The surface this nanobody covers runs from a short strand, through a loop, and onto a helix of its target, a GIY-YIG nuclease family protein from Chitinophaga. It is rich in acidic side chains, with several leucines among them and a lysine on the helix.

The target sequence is: MKSKKELKDAYRQMTFRMGVFRLRNKKDNRVWIHHSMDLDRAWNSVRLQLQSDRHPNAALQEDWNRLGEENFMYEIVEELEDTRDPAVDYKKEVQALYKLCLEELQPYQDRGYHQQKS

The starting nanobody (VHH) sequence is: EVQLVESGGGLVQPGGSLTLSCAASGFTSTPLYMAWYRQAPGKKRELVAGVSIGGSTDYMDSVKGRFTISRDNAKNSVYLQMNSLRAEDTAVYYCAAGVREPRFRLYWGQGTLVTVSS

In silico complex, binder last:
Amino acid sequence: MKSKKELKDAYRQMTFRMGVFRLRNKKDNRVWIHHSMDLDRAWNSVRLQLQSDRHPNAALQEDWNRLGEENFMYEIVEELEDTRDPAVDYKKEVQALYKLCLEELQPYQDRGYHQQKS
Amino acid sequence: EVQLVESGGGLVQPGGSLTLSCAASGFTSTPLYMAWYRQAPGKKRELVAGVSIGGSTDYMDSVKGRFTISRDNAKNSVYLQMNSLRAEDTAVYYCAAGVREPRFRLYWGQGTLVTVSS
Repeated sequence: MKSKKELKDAYRQMTFRMGVFRLRNKKDNRVWIHHSMDLDRAWNSVRLQLQSDRHPNAALQEDWNRLGEENFMYEIVEELEDTRDPAVDYKKEVQALYKLCLEELQPYQDRGYHQQKS
Repeated sequence: EVQLVESGGGLVQPGGSLTLSCAASGFTSTPLYMAWYRQAPGKKRELVAGVSIGGSTDYMDSVKGRFTISRDNAKNSVYLQMNSLRAEDTAVYYCAAGVREPRFRLYWGQGTLVTVSS
């Protein structure tokens, strides 16, 4: 049986995959992208929002309700390498990476569910 | 071997100007993102300005209108023109470059000290 200390040490040694993911509509290839500090768990969080009709993106929610879950694909767009540098604010770096992905993917209008802000 | 070498730091009076330069070498591809961060004693490193390979820029609020970031993709160099300098701009300034390998990774220079004092 592992001690409390051993469990805490194992948790501290866990690396969380962080970065940018997308949900892709398989019918028209429109994407919705977002960032996460835990890419391995981001799908369950987004899926719960969509299943409960509570996702903040209304257009994505409408297509999810109409087409069903089997018509969407969860994909990792970009993963940020964790170098364990204590001087780095990885939450802010993931947000900066997200902005780069928005620039590359341009997920607006027929390419995606985002609203372009000039 | 990846290297980022900053230059241009120094002592300057309030209201003065400095140009920081960073030469990046050892990358197999042009960095997708180059940026200047700064770190004052006892504080976390913070983004000052960033520029994507496509030329899109982002600035922290306190430097907008005073600082200008630019890059030369052919030389893998990034520059920060700092005008109207204030005492609160005193910090070690770090060059950063982001590349896909295959995860997105930030590389850092060793820093150059900027002191704004009378």

All structures and binding outcomes here come from computation, and none has been measured. Residues are numbered sequentially along each chain, not by an antibody scheme.

In the starting design, the binder's CDR3 loop lies along target residues E78 to E81 and reaches across to the helix. CDR1 and CDR2 meet the helix around target K99, L100 and E103, while the framework touches target A87, V88 and E93. Each step alters the current lead, the best design so far, and is compared with it.

## Step 1: D58G/R103Y

Binder D58 in CDR2 forms a salt bridge with target K99, while R103 in CDR3 forms one with target E79 and rests against E81. What happens when D58G/R103Y removes both charges?

Predicted binding is greatly reduced, and no reliable bound structure emerges. Losing the salt bridges is a plausible cause, but the effects of the two substitutions cannot be separated. The starting design remains the current lead.

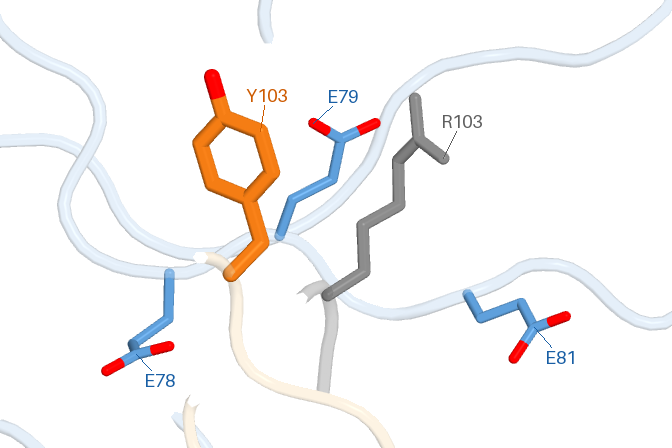
Binder R103Y near target E78, E79 and E81, with the old side chain in gray, the new one in orange and target residues in blue. Dashes in these pictures mark polar contacts in a single prediction; the text goes by what most predictions agree on, which may be fewer bonds.

## Step 2: F104K

Binder F104 in CDR3 sits among target E78, L80, L97 and L100, and its backbone hydrogen-bonds to E78 and to the backbone of E79 and E81. How does lysine fare here?

It sharply reduces predicted binding, leaving the nanobody's placement uncertain, and is dropped. The likely problem is the cost of putting a charge among leucines, which offer nothing to replace the water it would shed.

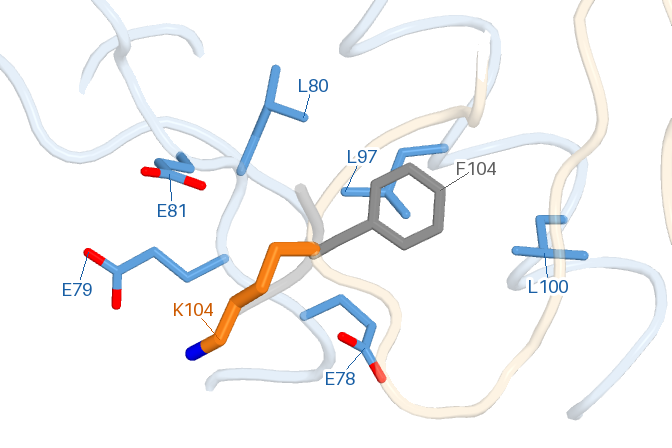
Binder F104K with target E78 to E81, L97 and L100.

## Step 3: L106H

Further along CDR3, binder L106 leans on E93 of the target helix. What does L106H do?

Predicted binding falls steeply, so leucine stays. There is no dependable model of the complex to inspect, but histidine's flat, polar ring may be a poor match for the space leucine fills.

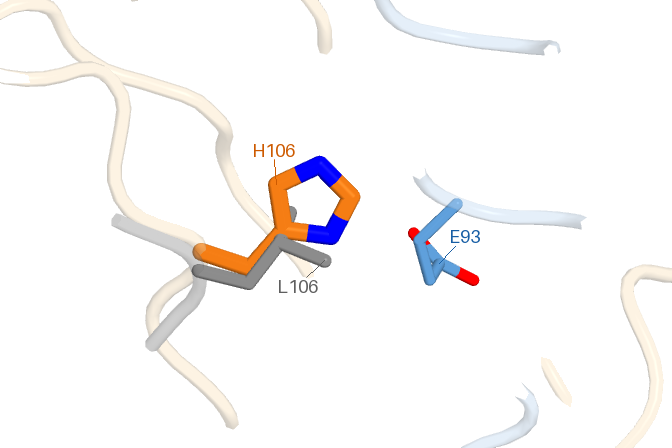
Binder L106H beside target E93.

## Step 4: Y33F

Binder Y33 in CDR1 lies against target L100. Does it matter if Y33F takes away its hydroxyl?

Predicted binding is improved, and Y33F joins the current lead. The ring still meets L100. Elsewhere, framework K44 gains contact with target A87 and D89, and binder R45 forms a salt bridge with target D85. A less polar ring may suit the leucine and let the framework settle closer to the target loop.

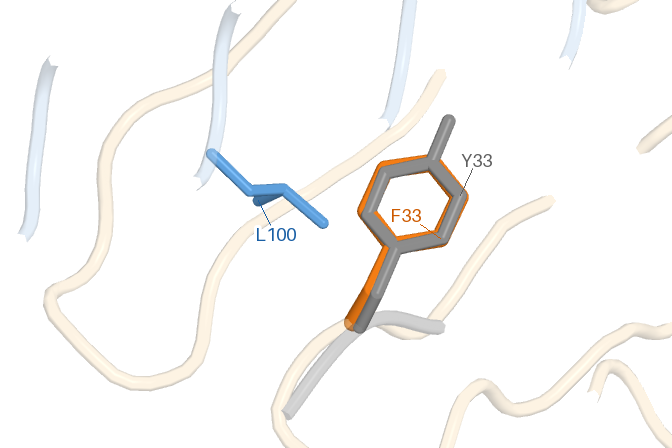
Binder Y33F beside target L100.

## Step 5: S52T

In CDR2, binder S52 hydrogen-bonds to target E103. What comes of S52T, which keeps the hydroxyl and adds a methyl group?

The result is a large reduction in predicted binding, and serine is kept. T52 preserves the hydrogen bond and presses against target L100 and E103, but binder F33 loses its contact with L100. A branch so close to the backbone may crowd the ring off that leucine.

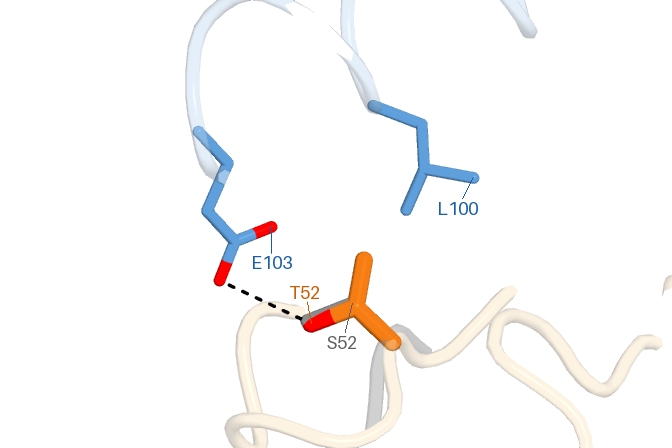
Binder S52T with target L100 and E103.

## Step 6: F104Y

Binder F104 contacts target E78, L80, L97 and L100 while pairing with the target backbone. How does the interface respond when F104Y adds a hydroxyl?

Predicted binding improves, and the current lead becomes Y33F/F104Y. Tyrosine touches the same residues and keeps the backbone pairing with E79 and E81, though the hydrogen bond to E78 is gone. With no new interaction visible, the contacts do not explain the gain.

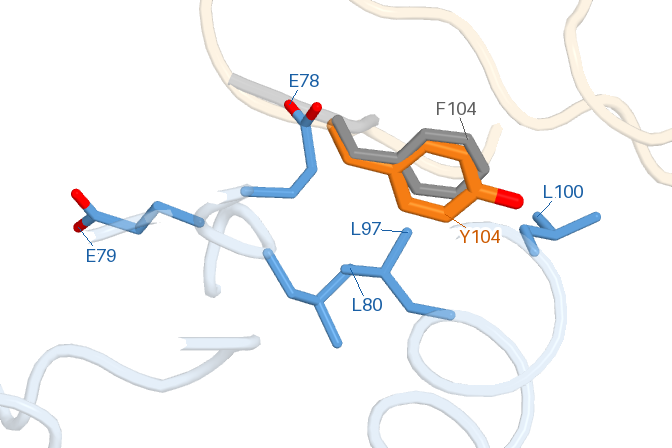
Binder F104Y among target E78, E79, L80, L97 and L100.

## Step 7: L106W

Binder L106 rests on target E93. What if L106W puts the largest aromatic side chain there?

Predicted binding is much reduced, and the substitution is discarded. The nanobody cannot be placed on the target with any certainty. Tryptophan is largely hydrophobic, so its bulk or rigid shape is a likelier obstacle than polarity.

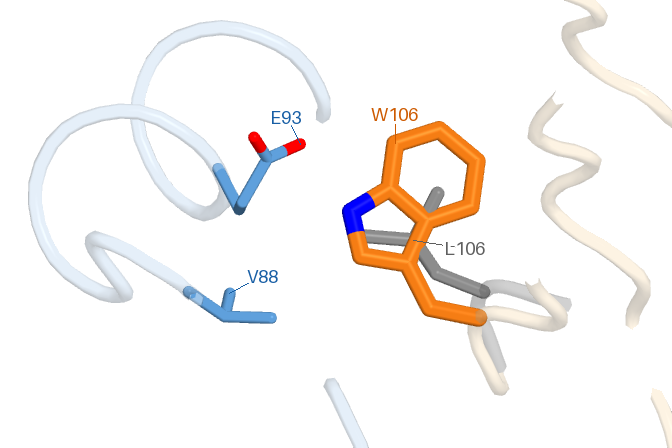
Binder L106W with target V88 and E93.

## Step 8: D58T/R103Y

Binder D58 pairs with target K99, and binder R103 pairs with target E79 while touching E81. How does D58T/R103Y fare, with threonine at position 58 this time?

Predicted binding drops far below that of the current lead, and neither substitution is kept. T58 finds no lasting partner, and Y103 touches E79 without a salt bridge. Binder Y104 gains a backbone hydrogen bond to target E78, while binder K44 loses one to the backbone of target V88. Lost charge pairing may again be responsible, though neither position is isolated.

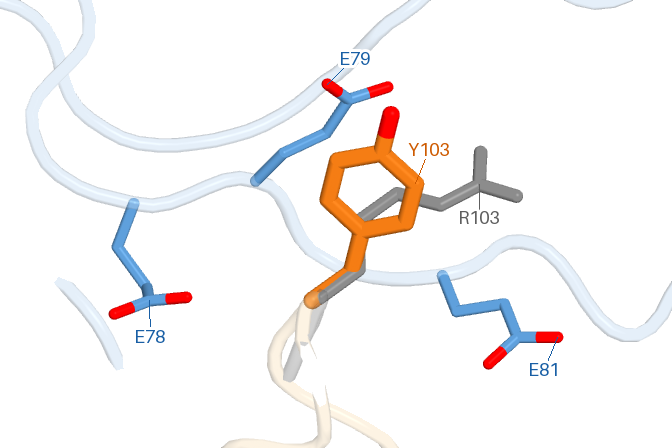
Binder R103Y beside target E78, E79 and E81.

## Step 9: E101R

Binder E101 in CDR3 has no persistent contact with the target. Near so acidic a surface, what does reversing its charge with E101R do?

Predicted binding is essentially unchanged, so E101 stays. The arginine finds no steady partner either, and binder K44 loses its hydrogen bond to the backbone of target V88. Positive charge at this position seems to add little by itself.

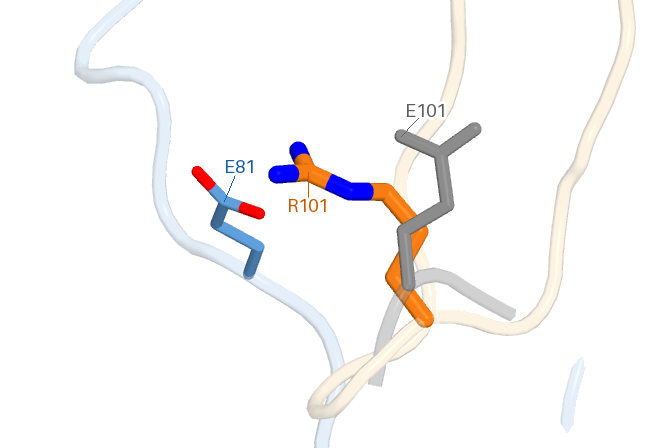
Binder E101R with target E81.

## Step 10: F33M/Y104I

Binder F33 and Y104 both touch target L100, and Y104 also meets E78, L80 and L97. What happens when F33M/Y104I exchanges both rings for other hydrophobic side chains?

The pair greatly reduces predicted binding and is set aside. M33 only grazes target E93, and I104 keeps its other contacts but loses L100. Binder L32 moves against L100 and binder L106 against target L80, while binder K44 lets go of target A87, V88 and D89. The rings probably cover L100 better, although either substitution could account for the loss.

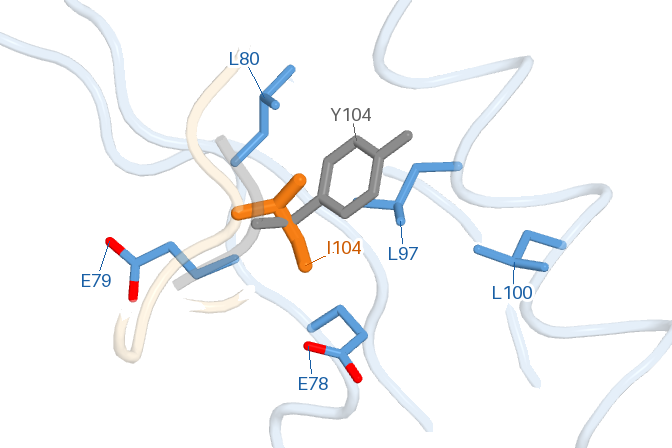
Binder Y104I among target E78, E79, L80, L97 and L100.

## Step 11: G54Y

Binder G54 in CDR2 makes only glancing contact with target E103. What is the effect of giving it a large side chain with G54Y?

Predicted binding stays about level, and glycine is retained. Y54 lies against target E103 and E104 and hydrogen-bonds to E104, but binder S56 loses its hydrogen bond to E103. The gains and the loss may cancel.

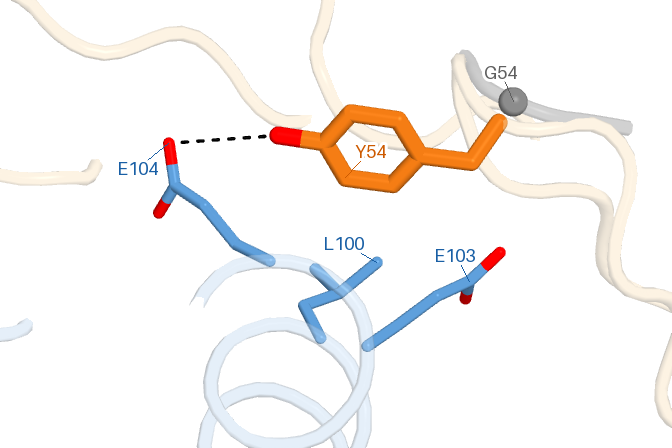
Binder G54Y with target L100, E103 and E104.

## Step 12: G54R

The same glycine, just brushing target E103, now takes on a positive charge. How does G54R compare with the current lead?

There is little change in predicted binding, and the substitution is not adopted. R54 touches E103 and hydrogen-bonds to its backbone without forming a salt bridge. That may only just repay the cost of holding a flexible side chain still.

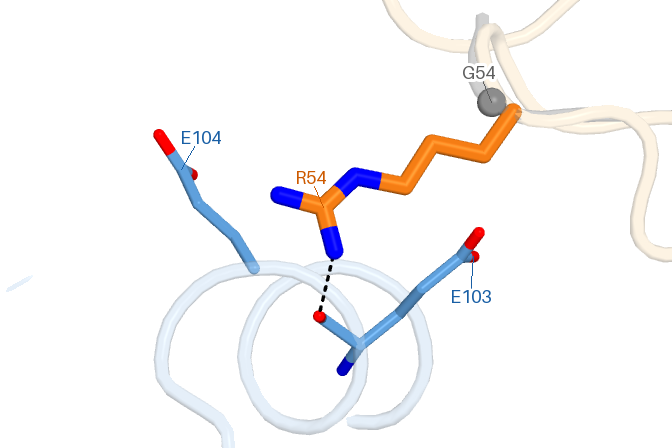
Binder G54R near target E103 and E104.

## Step 13: L106F

Binder L106 sits against target E93. What does L106F, a change to a wholly nonpolar ring, bring?

Predicted binding is strongly reduced, and leucine remains. F106 still meets E93, but binder K44 loses its contacts with target A87, V88 and D89. Together with histidine and tryptophan, this suggests that a ring fits poorly here, perhaps because it pushes the framework away from the target loop.

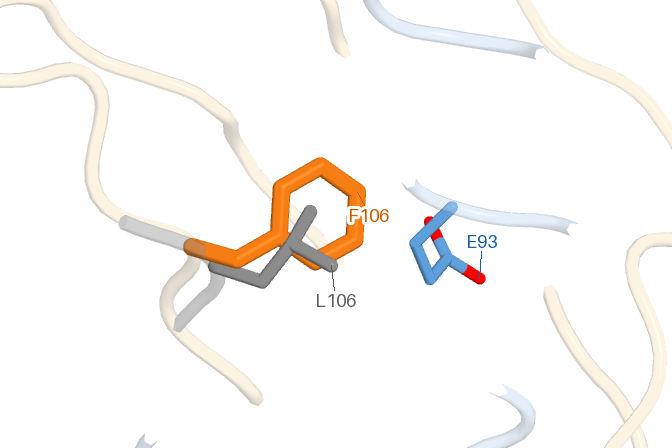
Binder L106F beside target E93.

## Step 14: P102R/R103K

In CDR3, binder P102 skims target E78, while R103 touches target E79 and E81 and forms a salt bridge with E79. What follows from P102R/R103K?

Predicted binding is improved, and both substitutions enter the current lead alongside Y33F/F104Y. K103 keeps the contacts arginine made, and R102 has no stable partner. Added positive charge near the acidic strand, or a loop freed from proline's constraint, might help. The contacts reveal neither the reason nor which substitution matters.

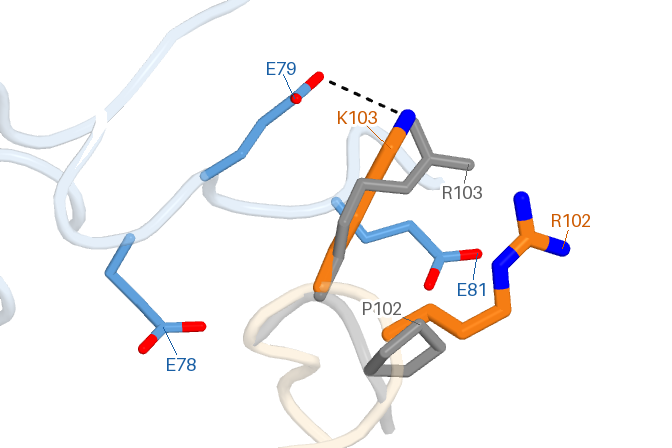
Binder P102R/R103K with target E78, E79 and E81.

## Step 15: R105E

Binder R105 in CDR3 lies against target E81 and forms a salt bridge with it. What happens when R105E reverses the charge?

A large reduction in predicted binding follows, so arginine is kept. E105 holds no steady contact, the nanobody shifts on the target, and binder R45 loses its salt bridge with target D85. Turning attraction to E81 into repulsion is the likely cause.

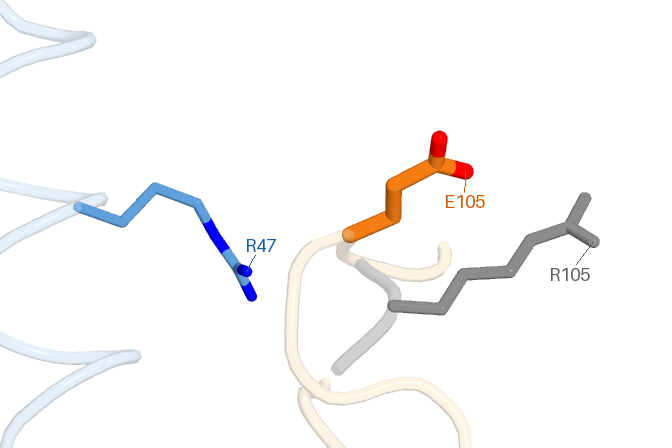
Binder R105E with target R47, showing the old binder overlaid on the new pose.

## Step 16: K103L

Binder K103 touches target E79 and E81 and pairs its charge with E79. How does the uncharged K103L fare?

It leaves predicted binding roughly unchanged, and lysine stays in the current lead. L103 touches both glutamates without the salt bridge, and binder L106 gains contact with target L80. This bridge therefore looks dispensable. The losses in steps 1 and 8 may owe more to removing binder D58, or to tyrosine itself at position 103.

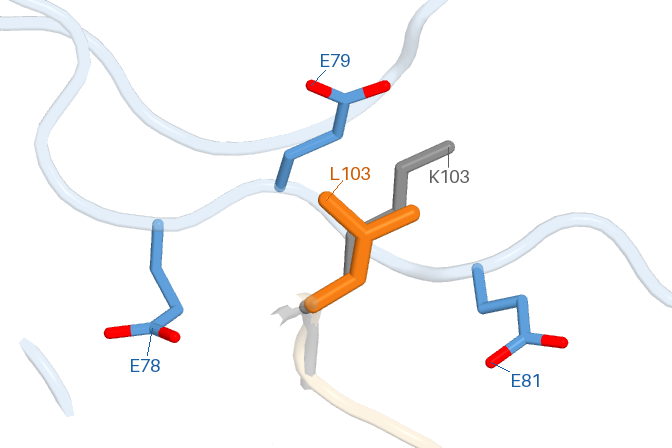
Binder K103L near target E78, E79 and E81.

## Step 17: G54R

Binder G54 still only brushes target E103. What does G54R do now that the current lead carries P102R/R103K?

Predicted binding is again about the same, and glycine stays. R54 rests against E103, this time without the backbone hydrogen bond. The position appears to accept large side chains while gaining little from them.

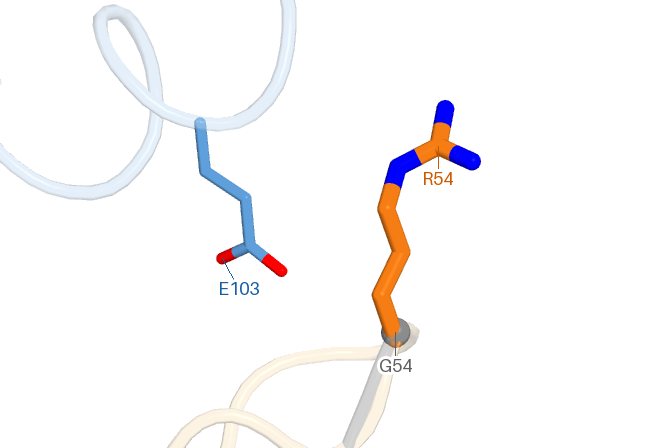
Binder G54R beside target E103.

## Step 18: S52R

Binder S52 offers a hydrogen bond to target E103. What if S52R puts a long, charged side chain in its place?

Predicted binding is effectively unchanged, so the substitution is not carried forward. R52 forms a salt bridge with E103 and touches target L100, as binder L32 now does too. Size alone thus cannot explain the threonine result. Arginine, unbranched near the backbone, may reach E103 without displacing binder F33.

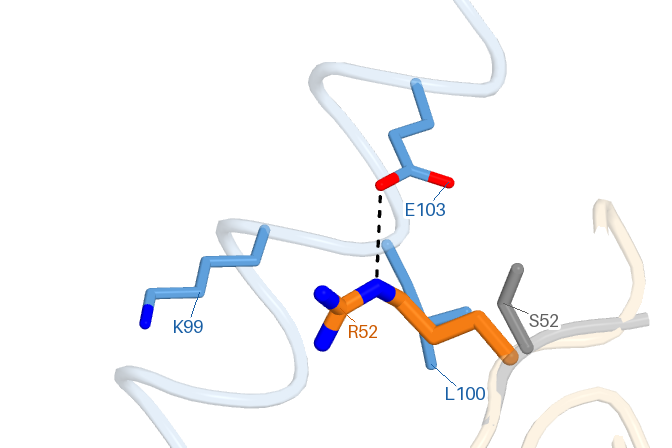
Binder S52R with target K99, L100 and E103.

## Step 19: Y104F

Binder Y104 sits among target E78, L80, L97 and L100. What does Y104F, a return to the starting residue, do in the current lead?

Predicted binding holds about steady, and tyrosine is retained. F104 keeps the leucine contacts and the backbone pairing with target E79 and E81, but no longer rests on E78. Tyrosine's advantage in step 6 may depend on the neighboring loop sequence, which has since changed.

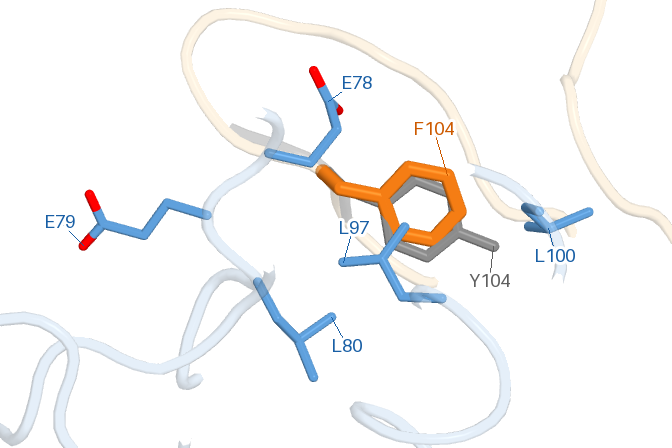
Binder Y104F among target E78, E79, L80, L97 and L100.

## The best design

The best design overall is the one from step 14, carrying Y33F/P102R/R103K/F104Y. Its predicted binding is greatly improved over the start, and its interface is modelled with confidence.

Its sequence is: EVQLVESGGGLVQPGGSLTLSCAASGFTSTPLFMAWYRQAPGKKRELVAGVSIGGSTDYMDSVKGRFTISRDNAKNSVYLQMNSLRAEDTAVYYCAAGVRERKYRLYWGQGTLVTVSS

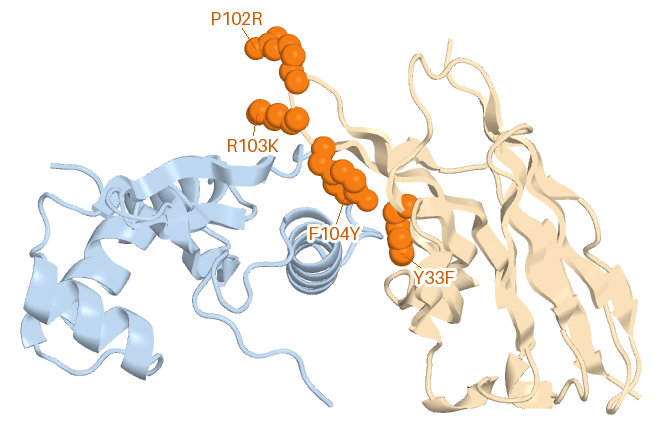
The whole final complex, with the target in pale blue, the binder in pale orange and the side chains that differ from the start as orange spheres.

## What this target wants

The predictions favor aromatic rings over the target's leucines. Phenylalanine at binder position 33 covers target L100, and tyrosine or phenylalanine at 104 meets target L80, L97 and L100 while its backbone pairs with E79 and E81. Lysine at 104 is strongly disfavored, as is replacing both rings with methionine and isoleucine.

Around that patch, the models favor specific polar partners: binder R105 for target E81, serine or arginine at 52 for target E103, and probably binder D58 for target K99, although D58 is never changed alone. Binder positions 54 and 101 are tolerant. R102 with K103 is favored as a pair, and leucine serves about as well at 103.

The framework also belongs to the predicted interface, with binder K44, R45 and W108 on the target loop from D85 to D89, and binder Y37 joining CDR3's L106 on target E93. The predictions favor keeping those contacts and the leucine at 106, while avoiding rings at 106, threonine at 52 and a negative charge at 105.